The starting design is a 93-residue minibinder that lays a four-stranded sheet against its target, a LysR-family helix-turn-helix regulatory protein from Pseudomonadota. All structures and binding effects here are computed, not measured.

Target: MIETRLLRQFIALAEEPDFRRAAERLHMAQPPLSQAILRLEEQLGYPVFARTNRKVDLTAAGTAFLATARQVLAALEQGVAETRRVAQGRAGHLRPGFIQVTPYAHVLDALPFPLCT

Starting design: QMWRRGDADVYLVPNENGTLTVYMYYYEDGAQVEEVFTITDVRDSLRLYAALERWAETGDEADAEEIASLLAAASEEAGDPGLRARILRALLQ

A model of the two together, with the target as the first chain:
Amino acid sequence: MIETRLLRQFIALAEEPDFRRAAERLHMAQPPLSQAILRLEEQLGYPVFARTNRKVDLTAAGTAFLATARQVLAALEQGVAETRRVAQGRAGHLRPGFIQVTPYAHVLDALPFPLCT
Amino acid sequence: QMWRRGDADVYLVPNENGTLTVYMYYYEDGAQVEEVFTITDVRDSLRLYAALERWAETGDEADAEEIASLLAAASEEAGDPGLRARILRALLQ
């Protein structure tokens, strides 16, 4: 499973193709960032940065994945925020015994629930 | 531990098996380059630590030459005849 932390680290390096600047943005050292990118590439099965001339540039696969990574993180963050608004606002308006179908069932179904595996 | 002078960063990361992984970052033609080395000889590791300490403080060419020699000798890319020169140039920028 590709962790969202790896997506954020990938995006930071893609936007700042410089390990020093990307690591500073992420408040981490350069070698752990380099190792995180290697883990992402291993999980994807393909490199997302070219290193044939020892410089950091996106590959074609990397360019494609960047758009997807941004969309995934945005959707997850929006879904988490909406879940909190529903739980906090609508839980305060729903009394025990009010309805047979609760908003929480829809929120749970809207989350991608093989999260547990 | 990290040593920095100018645009060159050198990190030393000890491994559990007693070897030393070295990450070096520098700029070539305005783009950052990453080089990774493994030092297996403990005397070379001690020499590298000492040379990095002096180099970060003073930028002395002799210390930069010693660092470049140690790293180039540790490189798995033995067929790269310009590696030592690129490392040295990066350390002296």

Binder Tyr11, Tyr23 and Tyr25 gather around target Pro31. Binder Asp7 and Asp9 form salt bridges with target Arg20, and the fourth strand runs past target Arg54 and Lys55.

Every replacement is made in the binder. Each design is compared with the working design, the best so far, which changes only where stated.

Problem. Tyr27, in the third strand, lies against target Asp18 and hydrogen-bonds to it; helical Ala72 has no steady target contact. Will Tyr27 to Trp with Ala72 to Glu strengthen predicted binding?

Solution. No, it is far weaker, and no reliable pose emerges. Tryptophan is bulkier and lacks tyrosine's hydroxyl, so it may suit Asp18 poorly, though Glu72 could share the blame.

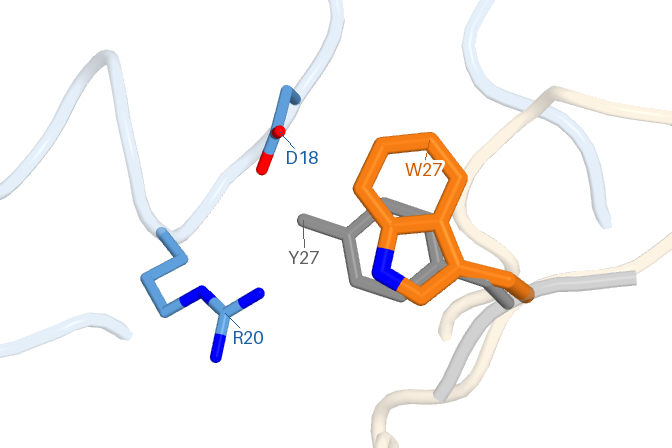
Tyr27 to Trp near target Asp18 and Arg20, with old side chains gray, new ones orange and target residues blue. These views use one predicted model apiece and draw its polar contacts as dashes; the text counts only contacts that most of the models share.

Problem. Tyr23, in the third strand, rests on target Pro31 and hydrogen-bonds to target Gln35; Glu34, in the fourth, bonds to target Ser34. What do Tyr23 to Gly and Glu34 to Gln do to predicted affinity?

Solution. They reduce it greatly, leaving the binder's placement uncertain. Glycine removes the whole ring and tends to destabilize strands, making it the likelier cause.

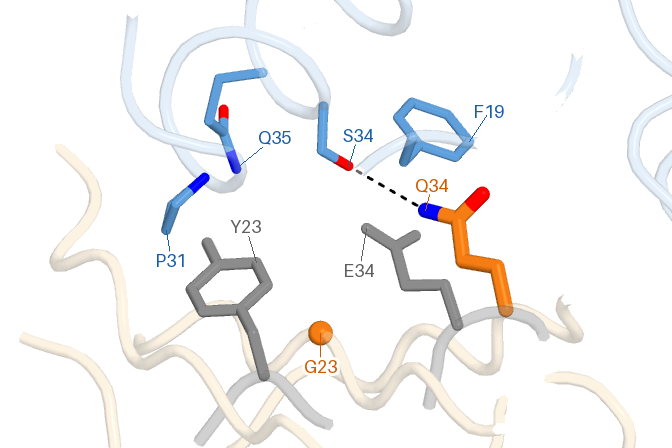
Tyr23 to Gly and Glu34 to Gln near target Phe19, Pro31, Ser34 and Gln35.

Problem. Loop residue Gly6 grazes target Arg20, and third-strand Glu28 grazes target Arg54. True or false: Gly6 to Asp with Glu28 to Phe leaves predicted binding about equal?

Solution. True. Asp6 hydrogen-bonds to Arg20 through its backbone, which needs no particular side chain, and Phe28 finds no lasting partner.

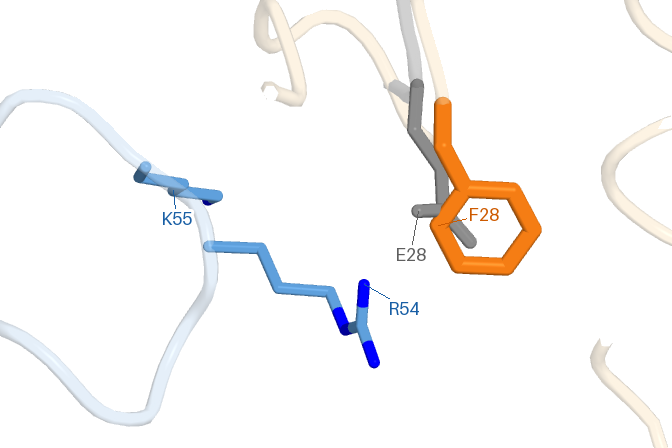
Glu28 to Phe near target Arg54 and Lys55.

Problem. Arg4, in the first strand, lies against target Arg20 despite their like charges, and Tyr27 bonds to target Asp18. Would Arg4 to Thr with Tyr27 to Phe give a better predicted binder?

Solution. No, a worse one. Thr4 loses touch with the target, Phe27 meets Asp18 without the hydrogen bond, and binder Tyr25 slips off target Pro31. Any relief of repulsion apparently fails to repay these losses.

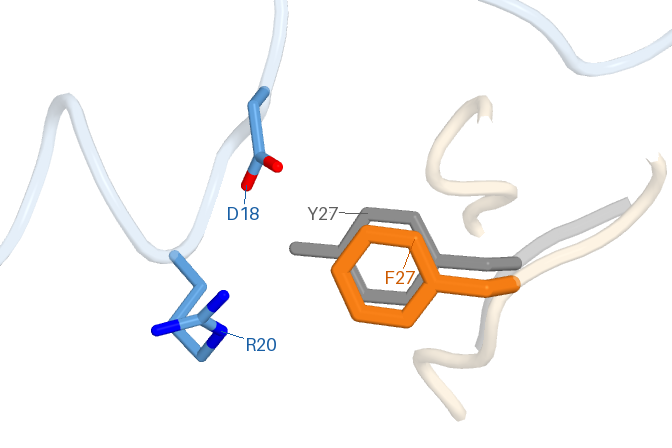
Tyr27 to Phe near target Asp18 and Arg20.

Problem. Arg4 leans on target Arg20, while Glu28 only brushes target Arg54. Is predicted binding better or worse with Arg4 to Tyr and Glu28 to Asp?

Solution. Worse. Neither new residue holds a target contact, and binder Gln32 loses its hydrogen bond to target Gln30. Arginine's long reach may be useful here despite its charge.

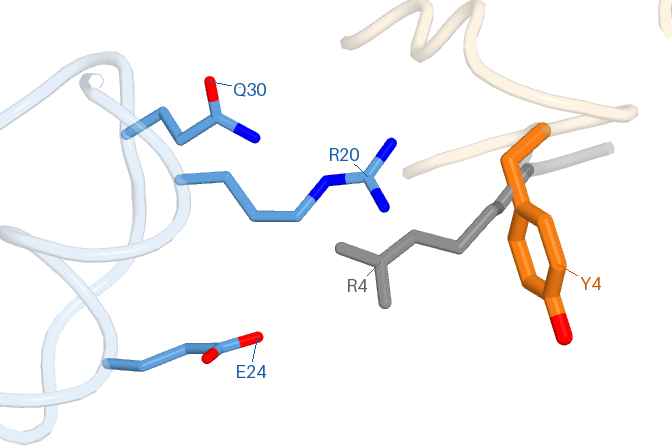
Arg4 to Tyr near target Arg20, Glu24 and Gln30.

Problem. Asp9, in the second strand, forms a salt bridge with target Arg20 and a hydrogen bond with target Gln30; Gly6 skims Arg20. Will Gly6 to Arg with Asp9 to Ser strengthen predicted binding?

Solution. No, it weakens. Neither new side chain engages the target, and binder Tyr25 leaves target Pro31. Binder Tyr23 and Glu35 gain contacts, but these probably cannot make up for the missing carboxylate.

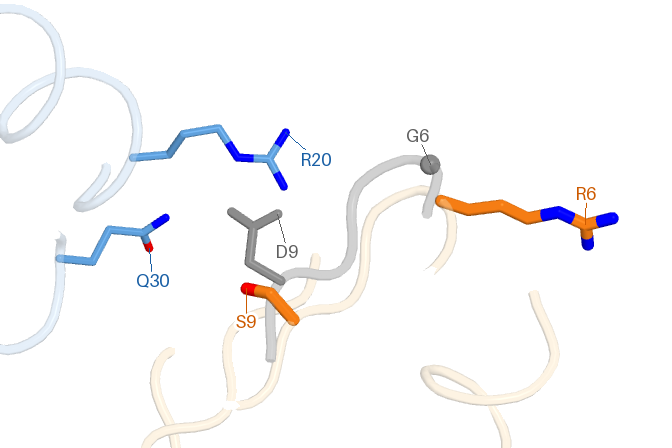
Gly6 to Arg and Asp9 to Ser near target Arg20 and Gln30.

Problem. Tyr27 bonds to target Asp18, and neighboring Glu28 lies at the fringe of target Arg54. What do Tyr27 to Phe and Glu28 to Arg do to predicted affinity?

Solution. They reduce it sharply, and the model finds no dependable arrangement. The earlier Phe27 design suffered less, so a positive charge near target Arg54 and Lys55 may compound the hydroxyl's loss.

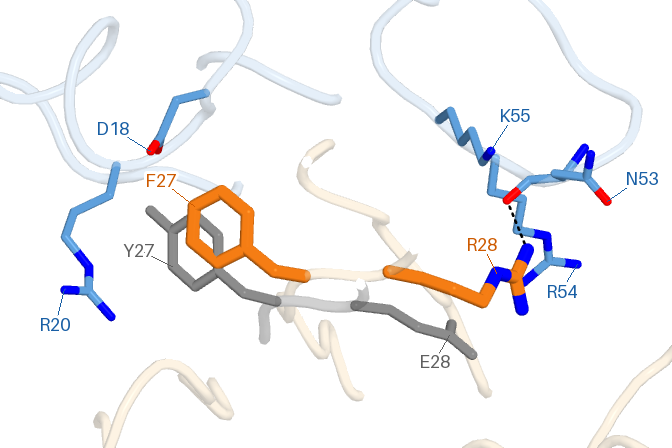
Tyr27 to Phe and Glu28 to Arg near target Asp18, Arg20, Asn53, Arg54 and Lys55.

Problem. Tyr25, in the third strand, covers target Phe19, Gln30 and Pro31; helical Arg43 has no steady target contact. True or false: Tyr25 to Trp with Arg43 to Asp leaves predicted binding about equal?

Solution. False; it improves, and this becomes the working design. Trp25 keeps those partners and also reaches target Ser34. Binder Arg4 takes up a hydrogen bond to target Gln30 as binder Gln32 loses one, while binder Val13 meets target Pro31 and binder Tyr23 meets target Ser34. The larger ring plausibly fills this patch better, although Asp43 may contribute.

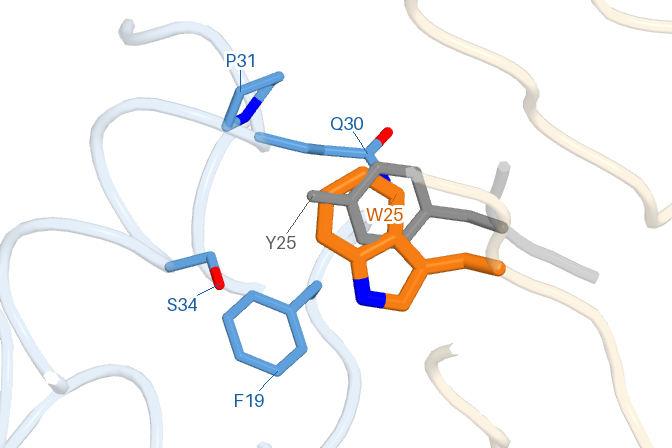
Tyr25 to Trp near target Phe19, Gln30, Pro31 and Ser34.

Problem. In the working design, fourth-strand Glu35 lies against target Arg54 in a salt bridge; helical Asp44 holds no target contact. Would Glu35 to Gln with Asp44 to Glu give a better predicted binder?

Solution. Yes, and both are carried forward. Gln35 gives up the salt bridge, but binder Gln32 now meets target Val56, and binder Val33 takes over from Ala31 against target Lys55. Binder Arg86 also no longer sits near the like-charged target Arg54. The fourth strand may simply settle better.

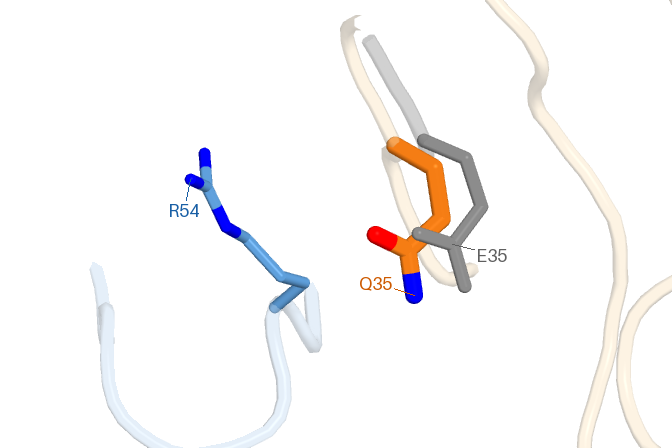
Glu35 to Gln near target Arg54.

Problem. Arg4 touches target Arg20 and bonds to target Gln30. Fourth-strand Gln32 sits among target Asp18, Phe19 and Val56, hydrogen-bonding to the backbones of the latter two. Is predicted binding better or worse with Arg4 to Lys and Gln32 to Ile?

Solution. Far worse, with no trustworthy pose. Isoleucine's side chain cannot hydrogen-bond, and lysine offers fewer donors than arginine; either may matter.

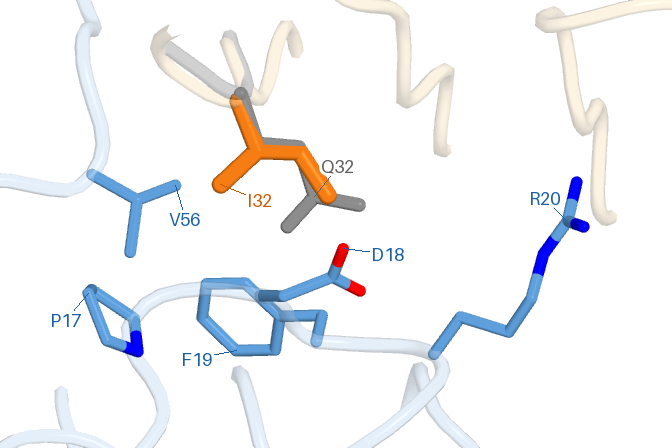
Gln32 to Ile, overlaid on the earlier pose, near target Pro17, Asp18, Phe19, Arg20 and Val56.

Problem. Trp25 covers target Phe19, Gln30 and Pro31, and Gln32 bonds to the backbone of target Phe19. Will Trp25 to Asn with Gln32 to Lys strengthen predicted binding?

Solution. No, it is far weaker, and the docking becomes uncertain. Asparagine probably leaves the hydrophobic patch exposed, and lysine cannot reproduce glutamine's amide.

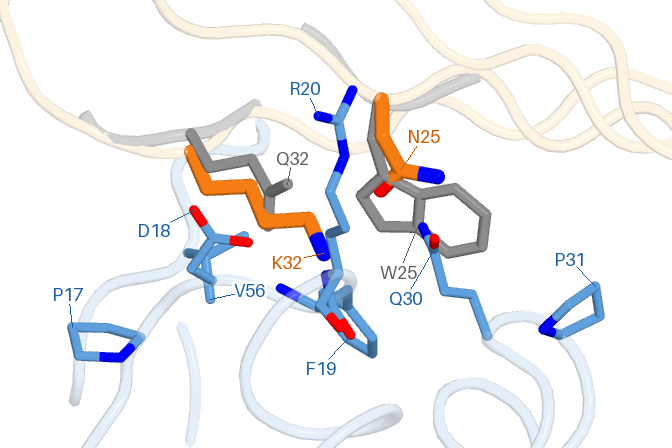
Trp25 to Asn and Gln32 to Lys, overlaid on the earlier pose, near target Phe19, Gln30, Pro31 and Val56.

Problem. Loop residue Asp7 and second-strand Ala8 now only graze target Arg20. What do Asp7 to Tyr and Ala8 to Gly do to predicted affinity?

Solution. They reduce it greatly. Both still graze Arg20, and binder Val33 leaves target Lys55, which hardly explains so large a drop. Glycine may loosen the strand, or the negative charge near Arg20 may be missed.

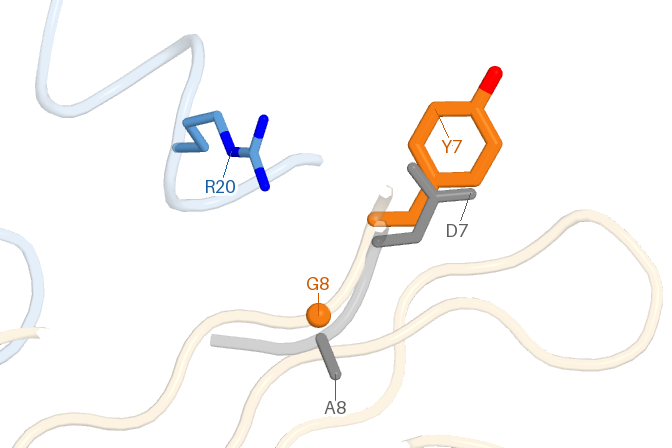
Asp7 to Tyr and Ala8 to Gly near target Arg20.

Problem. Gly6 now bonds to target Arg20 through its backbone, while Tyr23 rests on target Pro31 and Ser34 and bonds to target Gln35. True or false: Gly6 to Leu with Tyr23 to Gln leaves predicted binding about equal?

Solution. False; it is far worse, and no pose is convincing. Glutamine can hydrogen-bond but offers proline no ring. Together with the Gly23 design, this suggests an aromatic matters here.

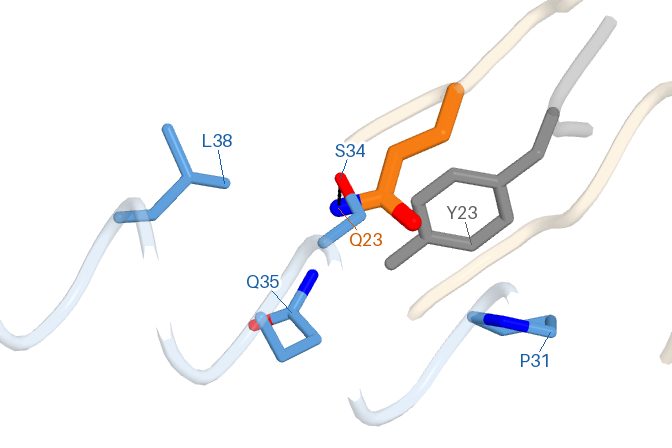
Tyr23 to Gln near target Pro31, Ser34, Gln35 and Leu38.

Problem. Asp9 links target Arg20 and Gln30, and Gln32 lies between target Phe19 and Val56. Would Asp9 to Thr with Gln32 to Arg give a better predicted binder?

Solution. No, a far worse one, which the model cannot place reliably. Removing an acid and adding a base near target Arg20 probably works against the pairing of charges.

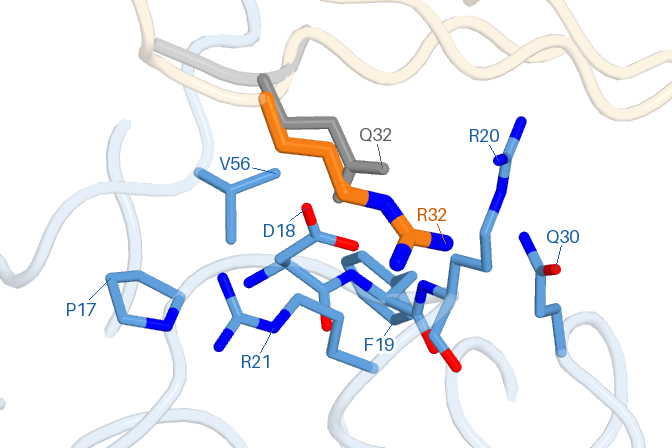
Gln32 to Arg, overlaid on the earlier pose, near target Asp18, Phe19, Arg20, Arg21 and Val56.

Problem. Val13, in the second strand, touches target Pro31 beside binder Trp25. Is predicted binding better or worse with Val13 to Ile and Trp25 to Tyr?

Solution. Far worse, although both positions keep their partners. Binder Gln32 regains its bond to target Gln30 but loses its backbone bond to target Val56; binder Arg4 releases Gln30, and binder Tyr23 leaves target Ser34. Tryptophan may support these surrounding contacts, or isoleucine may crowd them.

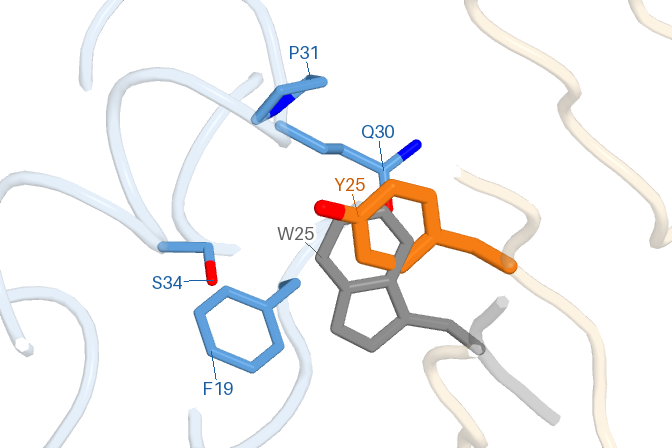
Trp25 to Tyr near target Phe19, Gln30, Pro31 and Ser34.

Problem. Third-strand Gly18 has no steady target contact, whereas Gln32 touches target Asp18, Phe19 and Val56. Will Gly18 to Asp with Gln32 to Ala strengthen predicted binding?

Solution. No, it is far weaker. The new aspartate finds no partner, and Ala32 retains only target Asp18. Despite some gains elsewhere, binder Tyr11 loses target Gln30 and binder Val13 loses target Pro31. The glutamine likely anchors the sheet, though losing the glycine could also strain the fold.

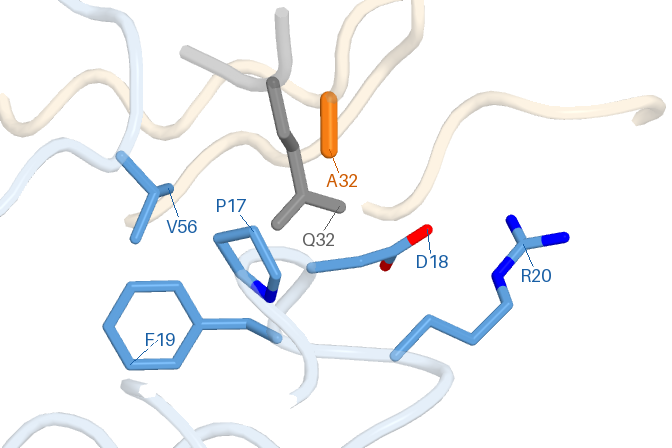
Gln32 to Ala near target Pro17, Asp18, Phe19, Arg20 and Val56.

Problem. Ala8 skims target Arg20, and loop residue Asp80 has no steady target contact. What do Ala8 to Val and Asp80 to Glu do to predicted affinity?

Solution. They raise it, and both join the working design. Neither gains a contact. Binder Ala31 replaces Val33 against target Lys55, and binder Gln32 rests less on target Phe19. The contacts do not explain the gain; valine's preference for strands might.

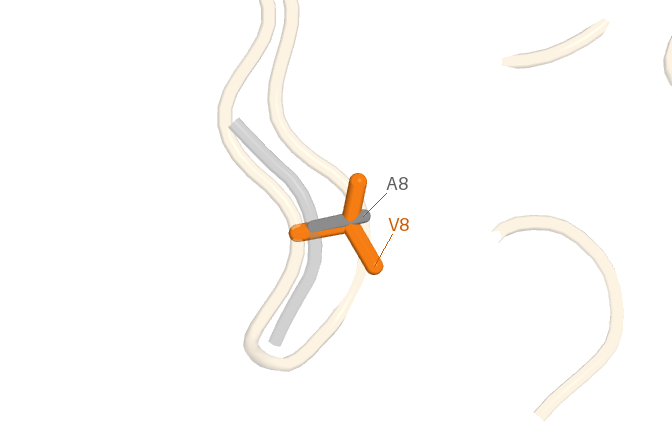
Ala8 to Val, with no target residue close enough to be drawn.

Problem. Glu34 touches target Phe19, bonds to target Ser34 and uses its backbone to bond with target Arg54, which binder Gln35 only brushes. True or false: Glu34 to Gln with Gln35 to Leu leaves predicted binding about equal?

Solution. False; it worsens. Leu35 lies against Arg54 and binder Gln32 returns to Phe19, but Gln34 loses part of the bonding to Arg54, and binder Ala31 leaves target Lys55. Glutamate's charge may suit this basic loop better.

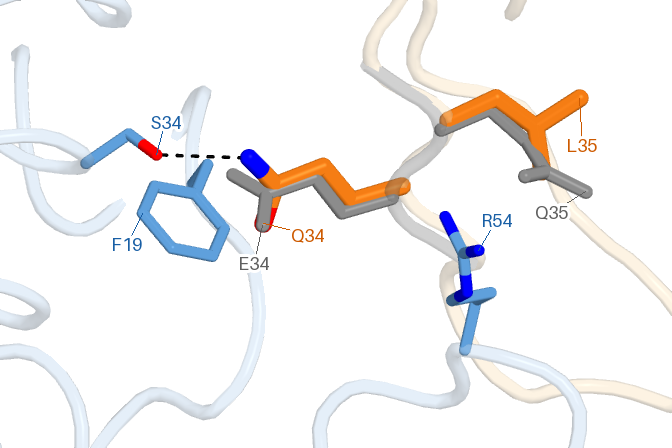
Glu34 to Gln and Gln35 to Leu near target Phe19, Ser34 and Arg54.

Problem. Val13 and Trp25 both rest on target Pro31, with Trp25 extending to target Phe19 and Gln30. Would Val13 to Phe with Trp25 to Met give a better predicted binder?

Solution. No, a far worse one, without a settled pose. Flexible methionine probably cannot match the broad ring, and phenylalanine may be too large for position 13.

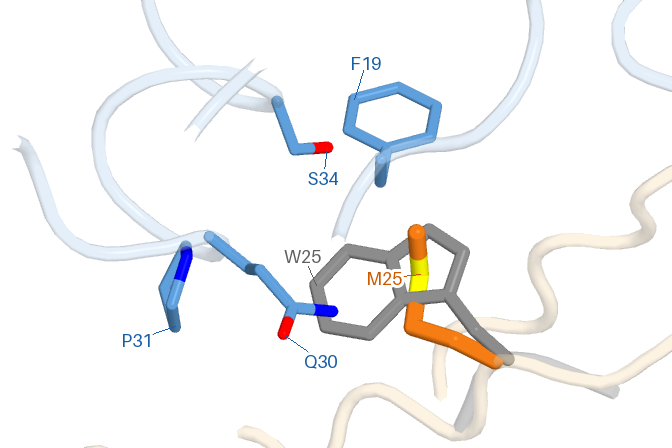
Trp25 to Met, overlaid on the earlier pose, near target Phe19, Gln30, Pro31 and Ser34.

The best design overall carries Ala8 to Val, Tyr25 to Trp, Glu35 to Gln, Arg43 to Asp, Asp44 to Glu and Asp80 to Glu. It is predicted to bind far better than the start, with a confidently modelled interface.

Final design: QMWRRGDVDVYLVPNENGTLTVYMWYYEDGAQVEQVFTITDVDESLRLYAALERWAETGDEADAEEIASLLAAASEEAGEPGLRARILRALLQ

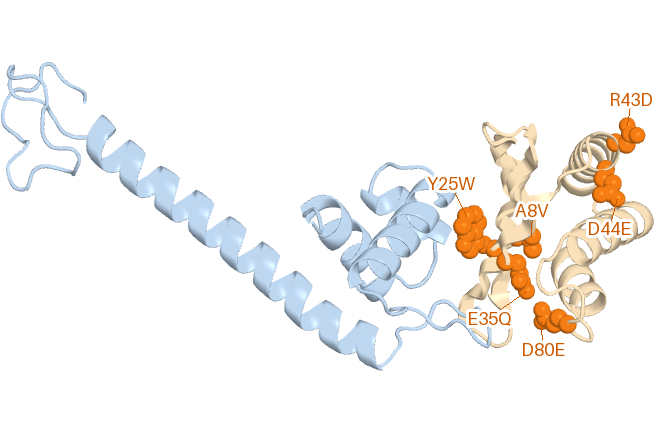
The final complex, target pale blue and binder pale orange, with side chains that differ from the start as orange spheres.

Because the replacements came in pairs, individual preferences remain inferences. The predictions favor an aromatic cover over target Phe19, Gln30 and Pro31, built from binder Tyr11, Tyr23 and Trp25, with compact Val13 alongside. Around it they favor well-placed polar groups: binder Asp9 and Arg4 at target Arg20 and Gln30, and the hydroxyl of binder Tyr27 at target Asp18. Along the fourth strand they favor binder Gln32 and Glu34, which tie target Phe19 and Ser34 to the loop holding target Arg54 and Val56. A salt bridge from binder position 35 appears dispensable.

The changes to avoid, by these predictions, are shrinking the central rings, replacing Gln32 or Tyr27, removing the acid at position 9, putting glycine into the strands and adding positive charge near the target's arginines.